# Shaping a Minibinder Against 8-Oxoguanine DNA Glycosylase/AP Lyase

Target sequence: MMKGSAQKSELETLKRLYRKKRSAIRERLSEFSSVPTSEYFYELAYCLLTPQSSAVHADRAVETLRSHLFSEQGGNPEQLLRNPAHYIRFHRTKARHLLLARAGFPAVLQALSNGRPAGEVREWLVKNVKGLGYKEATHFLRNIGKNNGLAILDRHILRNLKRYGSIRSVPKALTRRKYLAIEQRFKAFSQQIGIPPDELDLLFWSTETGEIRK

Starting binder sequence: MSAVERAKAARRLFRAARRLWARGGAKAERSYEEFYRQKRLYDYAKKLRDRREARRAFRLMRRALEKMEQ

This is the structural model for those sequences.
């Protein structure tokens, strides 16, 4: 809940920015829905590589995996992740996670296409894809246009929820219970201010970077 | 063509490719996968400010779209 006149002023500034950026934000969201199924493995790989690594390094590492046809041909990706030009933290563990994700990817595709609600698909992903927590699973679903209103609760989003009074503090760690509770608060805030959750996510990130993110 | 003009053209190509892909069909699907691959390489080359690779990927995006239009 917004508090005081300073928060109301910040809220009006946010709404004004939304009206300015709304068209570009909606275009970006339609692009996520236009990712072909043949790209889904590498979108999953990206989300397995981003924890504790920069988005730029994860992007470069995924491009290296693609250039070596990792999805098609396999192999041990460890050395590809060790490249100094795109250092990936915990590269040995992440290499194992990539190999497991590749081997299990037919099951991932099946879970994505069985018509279940996005929340149930996310629960399946967290349980069955090693290295994928709630934030990463939700990010994957958003990047392929299948998150259906689920929220990516990264540190920046959590800071904004606190800034606008939706949560009182940014937790150090998110259990399943806390993730789901804060996600519901995000949705309630989204409804209160009239900005759909997926658009609000991109709007918050644009205030940090000036660009509409991946 | 300038980098700015190419960026605007790339967005137009992507919109057109998405519209054709939405109509469906096996030919559209295969050509769109190639279009999307080149669009990704284009976006990545732009982030790296690699103009040569951006121009190459853009040209290949256009070719893939032309195949989709056939």
């Amino acid at each position: 809940m917004m508090k005081g006149s300073a928060q109301k002023s910040e809220l009006e500034t946010l709404k004004r920015l939304y009206r300015k950026k709304r068209s570009a934000i909606r275009e970006r969201l339609s692009e996520f829905s236009s990712v072909p199924t043949s790209e889904y493995f590498y979108e999953l790989a990206y989300c397995l590589l981003t924890p504790q690594s920069s988005a730029v390094h994860a992007d470069r590492a995924v491009e290296t995996l693609r250039s070596h046809l990792f999805s098609e041909q396999g192999g041990n990706p460890e050395q590809l992740l060790r490249n100094p030009a795109h250092y990936i933290r915990f590269h040995r563990t992440k290499a194992r996670h990539l190999l497991l994700a590749r081997a299990g990817f037919p099951a991932v595709l099946q879970a994505l296409s069985n018509g279940r609600p996005a929340g149930e698909v996310r629960e399946w992903l967290v349980k069955n894809v090693k290295g994928l927590g709630y934030k990463e699973a939700t990010h994957f679903l958003r990047n392929i246009g299948k998150n259906n209103g689920l929220a990516i609760l990264d540190r920046h989003i959590l800071r904004n929820l606190k800034r606008y009074g939706s949560i009182r503090s940014v937790p150090k760690a998110l259990t399943r219970r806390k993730y789901l509770a804060i996600e519901q608060r995000f949705k309630a805030f989204s409804q209160q201010i009239g900005i759909p959750p997926d658009e609000l996510d991109l709007l918050f990130w644009s205030t940090e970077t000036g660009e509409i993110r991946k | 063509m300038s980098a700015v003009e190419r960026a605007k053209a790339a967005r137009r190509l992507f919109r057109a490719a998405r519209r054709l892909w939405a109509r469906g069909g096996a030919k559209a699907e295969r050509s769109y996968e190639e279009f999307y691959r080149q669009k990704r390489l284009y976006d990545y080359a732009k982030k790296l400010r690699d103009r040569r690779e951006a121009r190459r990927a853009f040209r290949l995006m256009r070719r893939a779209l032309e195949k989709m239009e056939q």

The target is an 8-oxoguanine DNA glycosylase/AP lyase from the Bacteroidota/Chlorobiota group. Its site comprises a helical stretch from Glu27 to Ser34, a loop bearing Val35, Pro36, Ser38 and Glu39, and a charged helical surface that includes Glu43, Asp59, Arg60, Glu63 and Arg66. The 70-residue minibinder meets this site with its first two helices.

All structures and outcomes here are computed, and statements about binding reflect predicted interface quality without experimental support. Each round tests one substitution on the incumbent, the best design so far.

## Helix 3 and the binding face of helix 2

Round 1 tests Glu69→Arg in helix 3. With this substitution in place, the binder is predicted to hold the target about as before. Neither side chain makes a lasting contact with the target, which probably explains why reversing the charge matters so little. The starting design remains the incumbent.

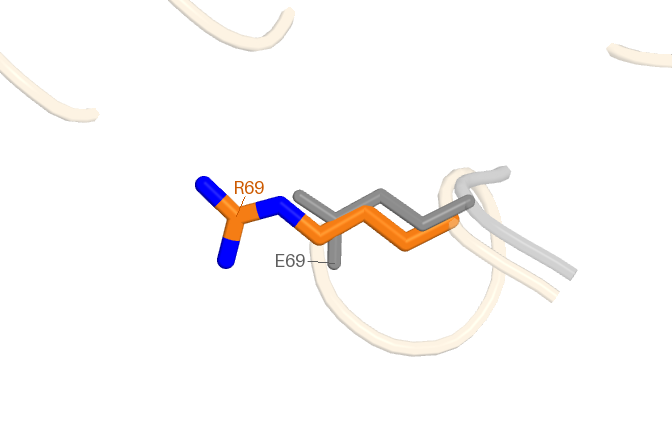
Glu69→Arg, with the old side chain in gray and the new one in orange; target residues, blue in the close-ups, are too distant to appear here. These views use one predicted model apiece and draw its polar contacts as dashes; a bond that most other predictions lack is treated as absent in the text.

Round 2 builds Arg40→Glu into helix 2, and the variant is modelled as a far weaker binder. The arginine forms salt bridges with target Glu39 and Glu63, although it also lies against the like-charged target Arg66. With glutamate, no reliable bound arrangement emerges, plausibly because an acid now faces acids. Arg40 stays.

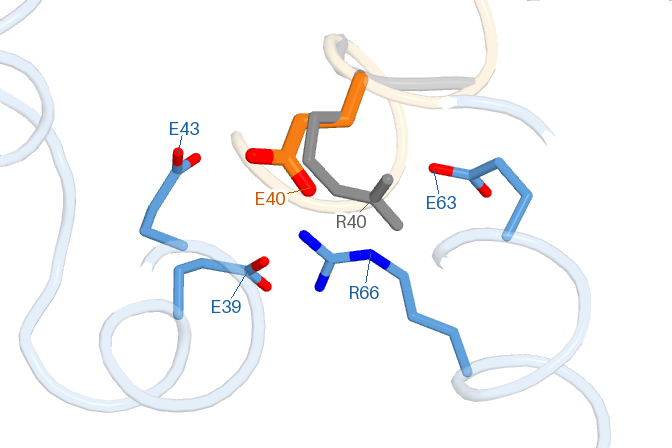
Arg40→Glu, overlaid on the incumbent's pose, with target Glu39, Glu43, Glu63 and Arg66.

Round 3 tries Tyr32→Ile in helix 2, and the verdict is much poorer predicted binding. Tyrosine rests on target Ser34 and Pro36 and hydrogen bonds to the backbone of that serine. Isoleucine has neither the ring nor the hydroxyl, and the variant cannot be placed on the target with confidence. Either loss could be responsible. Tyr32 is kept.

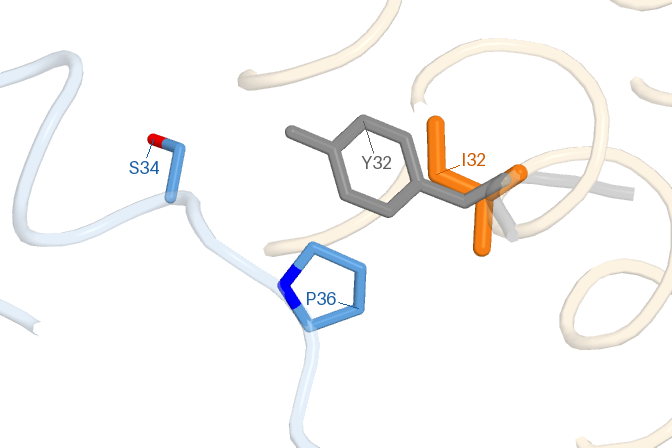
Tyr32→Ile, overlaid on the incumbent's pose, with target Ser34 and Pro36.

Round 4 swaps in Arg40→Lys, and the design ends up a stronger predicted binder. Lysine trades the salt bridges to target Glu39 and Glu63 for one to target Glu43, and it no longer presses against target Arg66. Together with round 2, this suggests that the position needs a positive charge, best delivered clear of the target's own arginine. This variant becomes the incumbent.

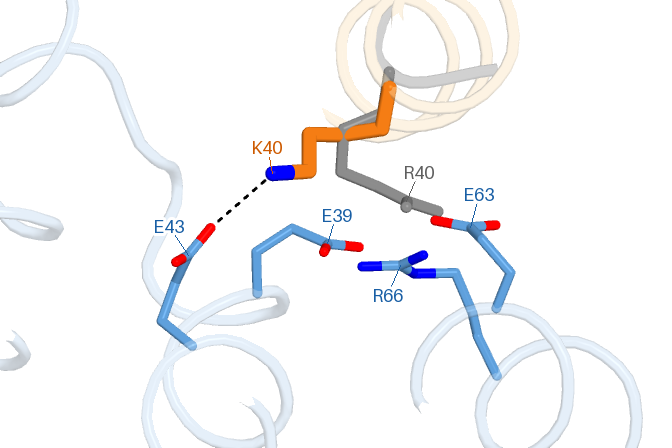
Arg40→Lys, with target Glu39, Glu43, Glu63 and Arg66.

In round 5, the calculations indicate that Glu33→Met, in helix 2, disfavors complex formation. Both side chains lie against target Ser38, so the contacts do not explain the decline. A polar carboxylate may simply suit the serine hydroxyl better than a thioether does. Glu33 is retained.

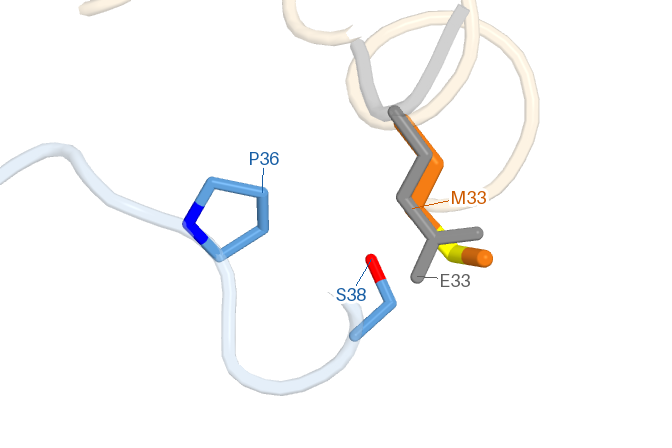
Glu33→Met, with target Pro36 and Ser38.

Round 6 introduces Tyr44→Leu in helix 2, and the predicted strength of binding grows substantially. Tyrosine contacts target Asp59, Arg60 and Glu63 and hydrogen bonds to the arginine. Leucine gives up that bond but touches the same residues, perhaps fitting their aliphatic portions better than the bulky ring does. Elsewhere, binder Glu33 shifts from resting against target Ser38 to hydrogen bonding with it. The incumbent now carries Arg40→Lys + Tyr44→Leu.

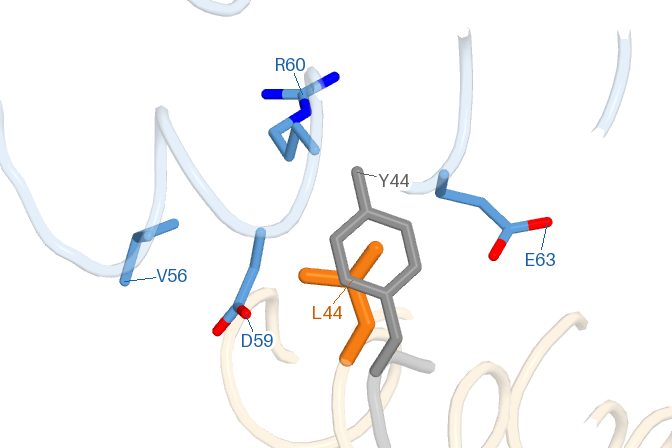
Tyr44→Leu, with target Val56, Asp59, Arg60 and Glu63.

## Helix 1 and the neighboring target loop

Round 7 tests Arg15→Ala in helix 1. Once it is made, the binder is expected to bind much as before. Arginine lies along target Glu27 and forms a salt bridge with it, whereas alanine makes no persistent contact. The bridge apparently contributes little, as is common for ion pairs that compete with water. The incumbent stands.

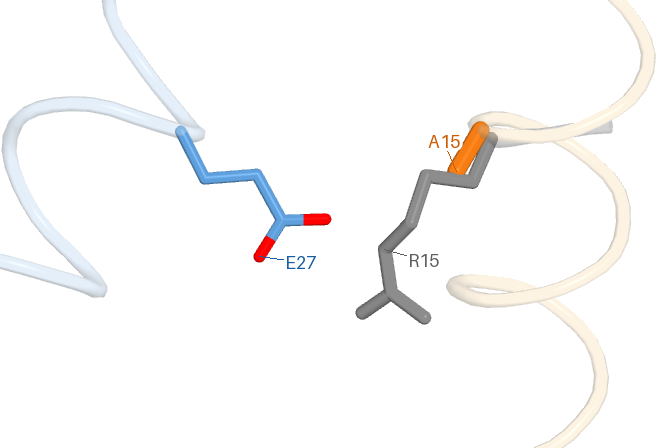
Arg15→Ala, with target Glu27.

Round 8 builds Arg18→Lys into helix 1, giving a weaker predicted binder than the incumbent. Lysine preserves the hydrogen bond to target Ser30 and the contact with target Ser34, but loses arginine's contact with target Glu31. Binder Tyr32 also stops resting on target Ser34, and binder Asp43 comes close to the like-charged target Glu31. A new salt bridge from binder Lys39 to that glutamate evidently fails to compensate. Charge alone seems insufficient here, and Arg18 stays.

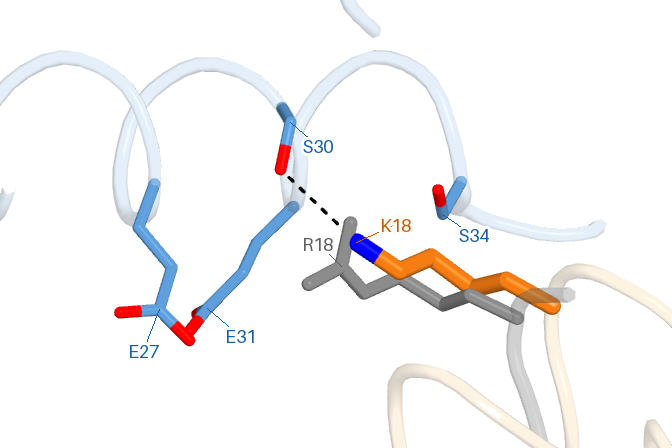
Arg18→Lys, with target Glu27, Ser30, Glu31 and Ser34.

Round 9 examines Glu33→Asp, and the result is far poorer computed binding. Aspartate still hydrogen bonds to target Ser38 but, being one methylene shorter, loses the contact that the incumbent's glutamate makes with target Pro36. Since methionine offers length without the carboxylate and also falls short, the position appears to need both. Glu33 is kept.

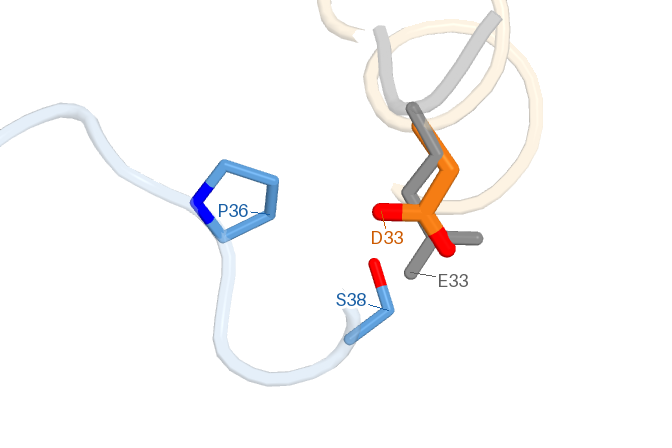
Glu33→Asp, with target Pro36 and Ser38.

Round 10 swaps in Arg18→Thr, and the design ends up a much weaker binder in the model. Threonine only grazes target Ser34, losing the hydrogen bond to target Ser30 and the contact with target Glu31. Binder Tyr32 again loses its packing against target Ser34. The short, branched side chain probably cannot span the gap, and it is also less suited to a helix. The incumbent is unchanged.

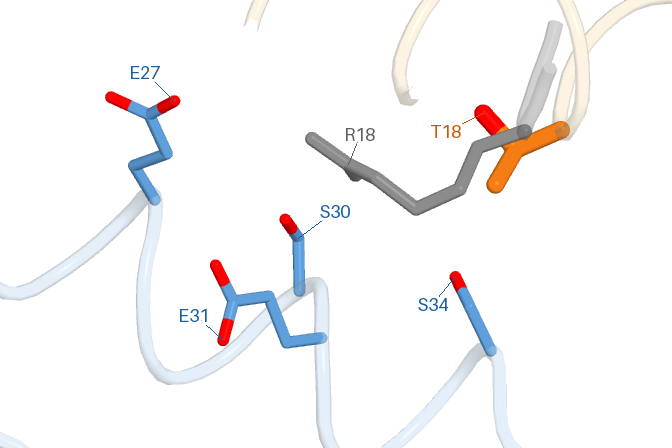
Arg18→Thr, with target Glu27, Ser30, Glu31 and Ser34.

In round 11, the calculations indicate that Phe14→Met, in helix 1, strongly disfavors complex formation. Methionine touches target Glu31 as phenylalanine does, but binder Arg18 loses its contact with that residue, and binder Arg15 no longer packs against target Glu27. The rigid ring may organize its neighbors in a way that a flexible chain cannot. Phe14 is retained.

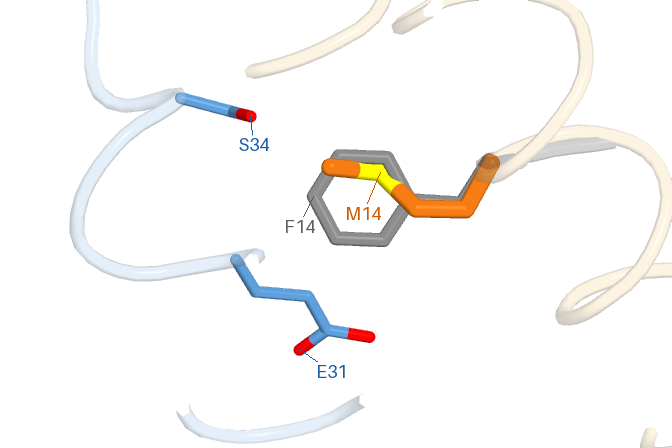
Phe14→Met, with target Glu31 and Ser34.

Round 12 tests Arg15→Lys, which leaves the binder predicted to hold the target about as tightly as before. Lysine merely brushes target Glu27 and forms no salt bridge. This agrees with the alanine result, suggesting that a contact can be clearly present and still be dispensable. With nothing gained, Arg15 stays.

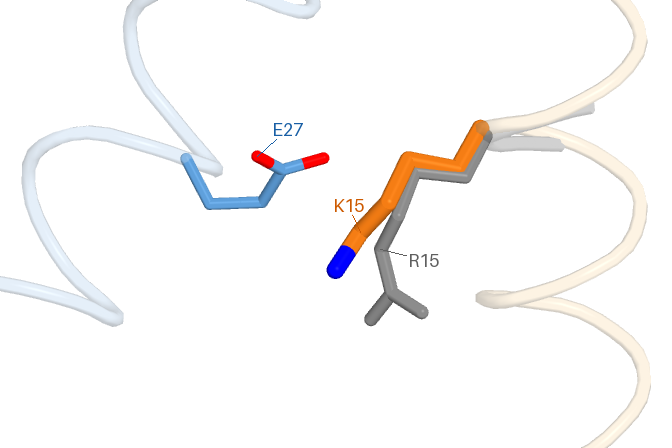
Arg15→Lys, with target Glu27.

Round 13 builds Tyr36→Gln into helix 2, and the variant is by far the weaker predicted binder. Tyrosine covers Val35, Pro36 and Glu39 of the target loop. With glutamine, the binder adopts a different pose in which the new side chain only skims target Lys172. The broad aromatic face therefore seems to help fix the binder on the loop. Tyr36 is kept.

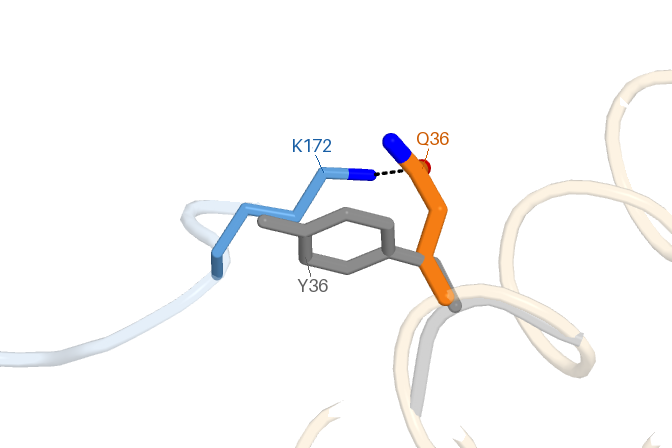
Tyr36→Gln, with the old binder overlaid on the new pose and target Lys172 shown.

## Binder side chains near target Glu31 and along helix 2

Round 14 tries Phe14→Arg, and the outcome is much poorer predicted binding. Phenylalanine lies against target Glu31, so a positive charge might seem a natural replacement, yet the variant has no dependable docking position. As with methionine, the likely problem is loss of the ring. A glutamate can serve as a packing surface as well as a charge partner. Phe14 stays.

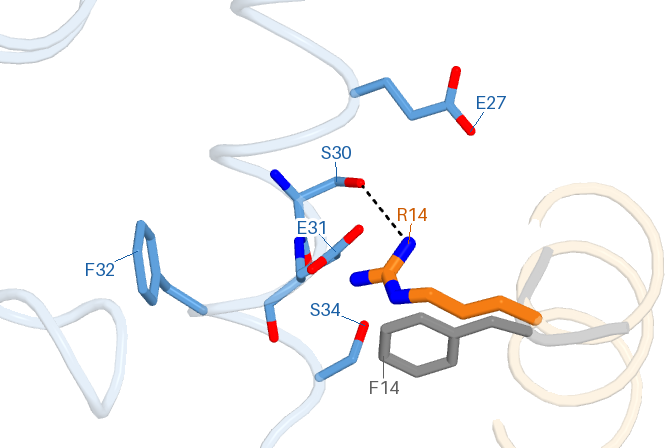
Phe14→Arg, with target Glu27, Ser30, Glu31, Phe32 and Ser34.

Round 15 swaps in Arg18→Leu, and the design ends up a far weaker predicted binder. Leucine makes only glancing contact with target Ser30 and Ser34 and cannot supply arginine's hydrogen bond. Binder Trp21 also loses its contact with target Pro36. Because leucine is a good helix former, the three replacements at this position point more toward reach and hydrogen bonding than toward helix stability. Lysine, which retains some of both, suffers least. Arg18 is retained.

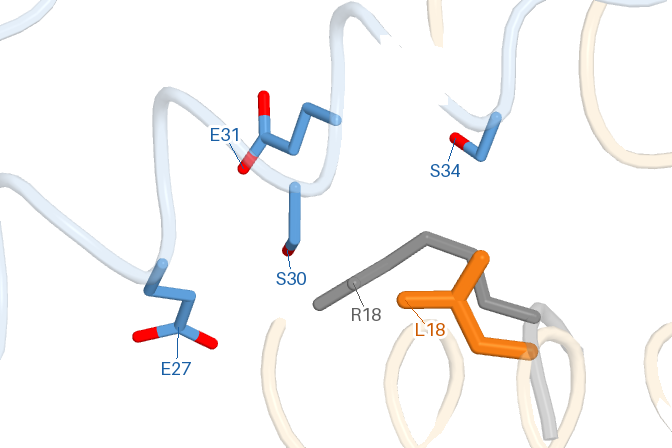
Arg18→Leu, with target Glu27, Ser30, Glu31 and Ser34.

In round 16, the calculations indicate that Gln38→Phe, in helix 2, favors complex formation. Neither residue consistently touches the target, so the contacts leave the gain unexplained. Phenylalanine might steady the binder's own fold, but that is conjecture. This variant becomes the incumbent.

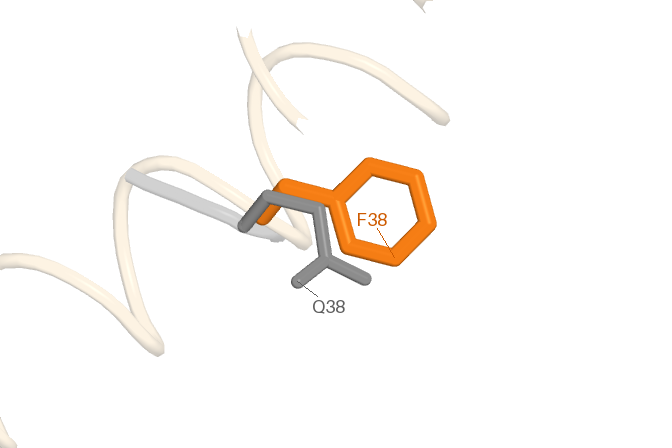
Gln38→Phe, with no target residue near enough to be drawn.

## The whole interface

The best design carries Gln38→Phe + Arg40→Lys + Tyr44→Leu. Its interface is modelled with confidence, and it is predicted to bind far better than the starting design.

Final binder sequence: MSAVERAKAARRLFRAARRLWARGGAKAERSYEEFYRFKKLYDLAKKLRDRREARRAFRLMRRALEKMEQ

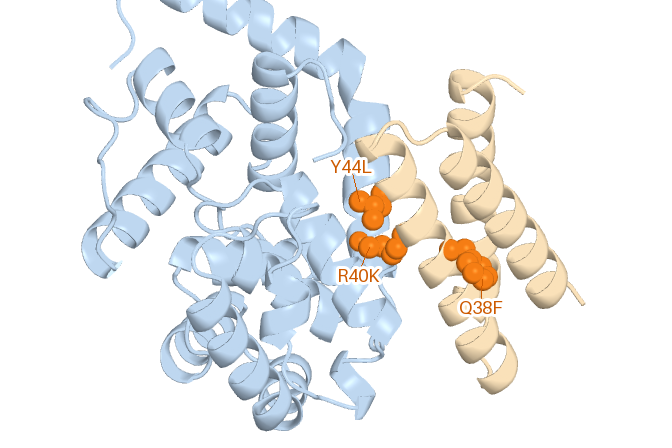
The final complex, with the target in pale blue, the binder in pale orange and the side chains that differ from the start as orange spheres.

Against the target's helical stretch around Glu31, the predictions favor an aromatic ring at binder position 14 and the long, hydrogen-bonding arginine at position 18. Over the target loop, they favor tyrosines at binder positions 32 and 36, with a glutamate at 33 that reaches both target Pro36 and Ser38. Binder Trp21 also rests here, although no round tests it.

On the charged helical surface, the predictions favor lysine at binder position 40, paired with target Glu43, and a compact leucine at 44 against target Asp59, Arg60 and Glu63. Binder Leu41, Leu48 and Lys47 add untested contacts with target Glu63, Arg60 and Asp59, respectively. Phenylalanine is preferred at binder position 38 despite making no steady contact, while positions 15 and 69 tolerate the substitutions tried.

The changes to avoid in the binder, according to the predictions, are an acid at position 40, loss of the rings at 14, 32 or 36, and shorter or nonpolar side chains at 18 and 33. Conserving charge is no guarantee of a similar outcome: replacing arginine with lysine is predicted to help at 40, make little difference at 15 and hurt at 18.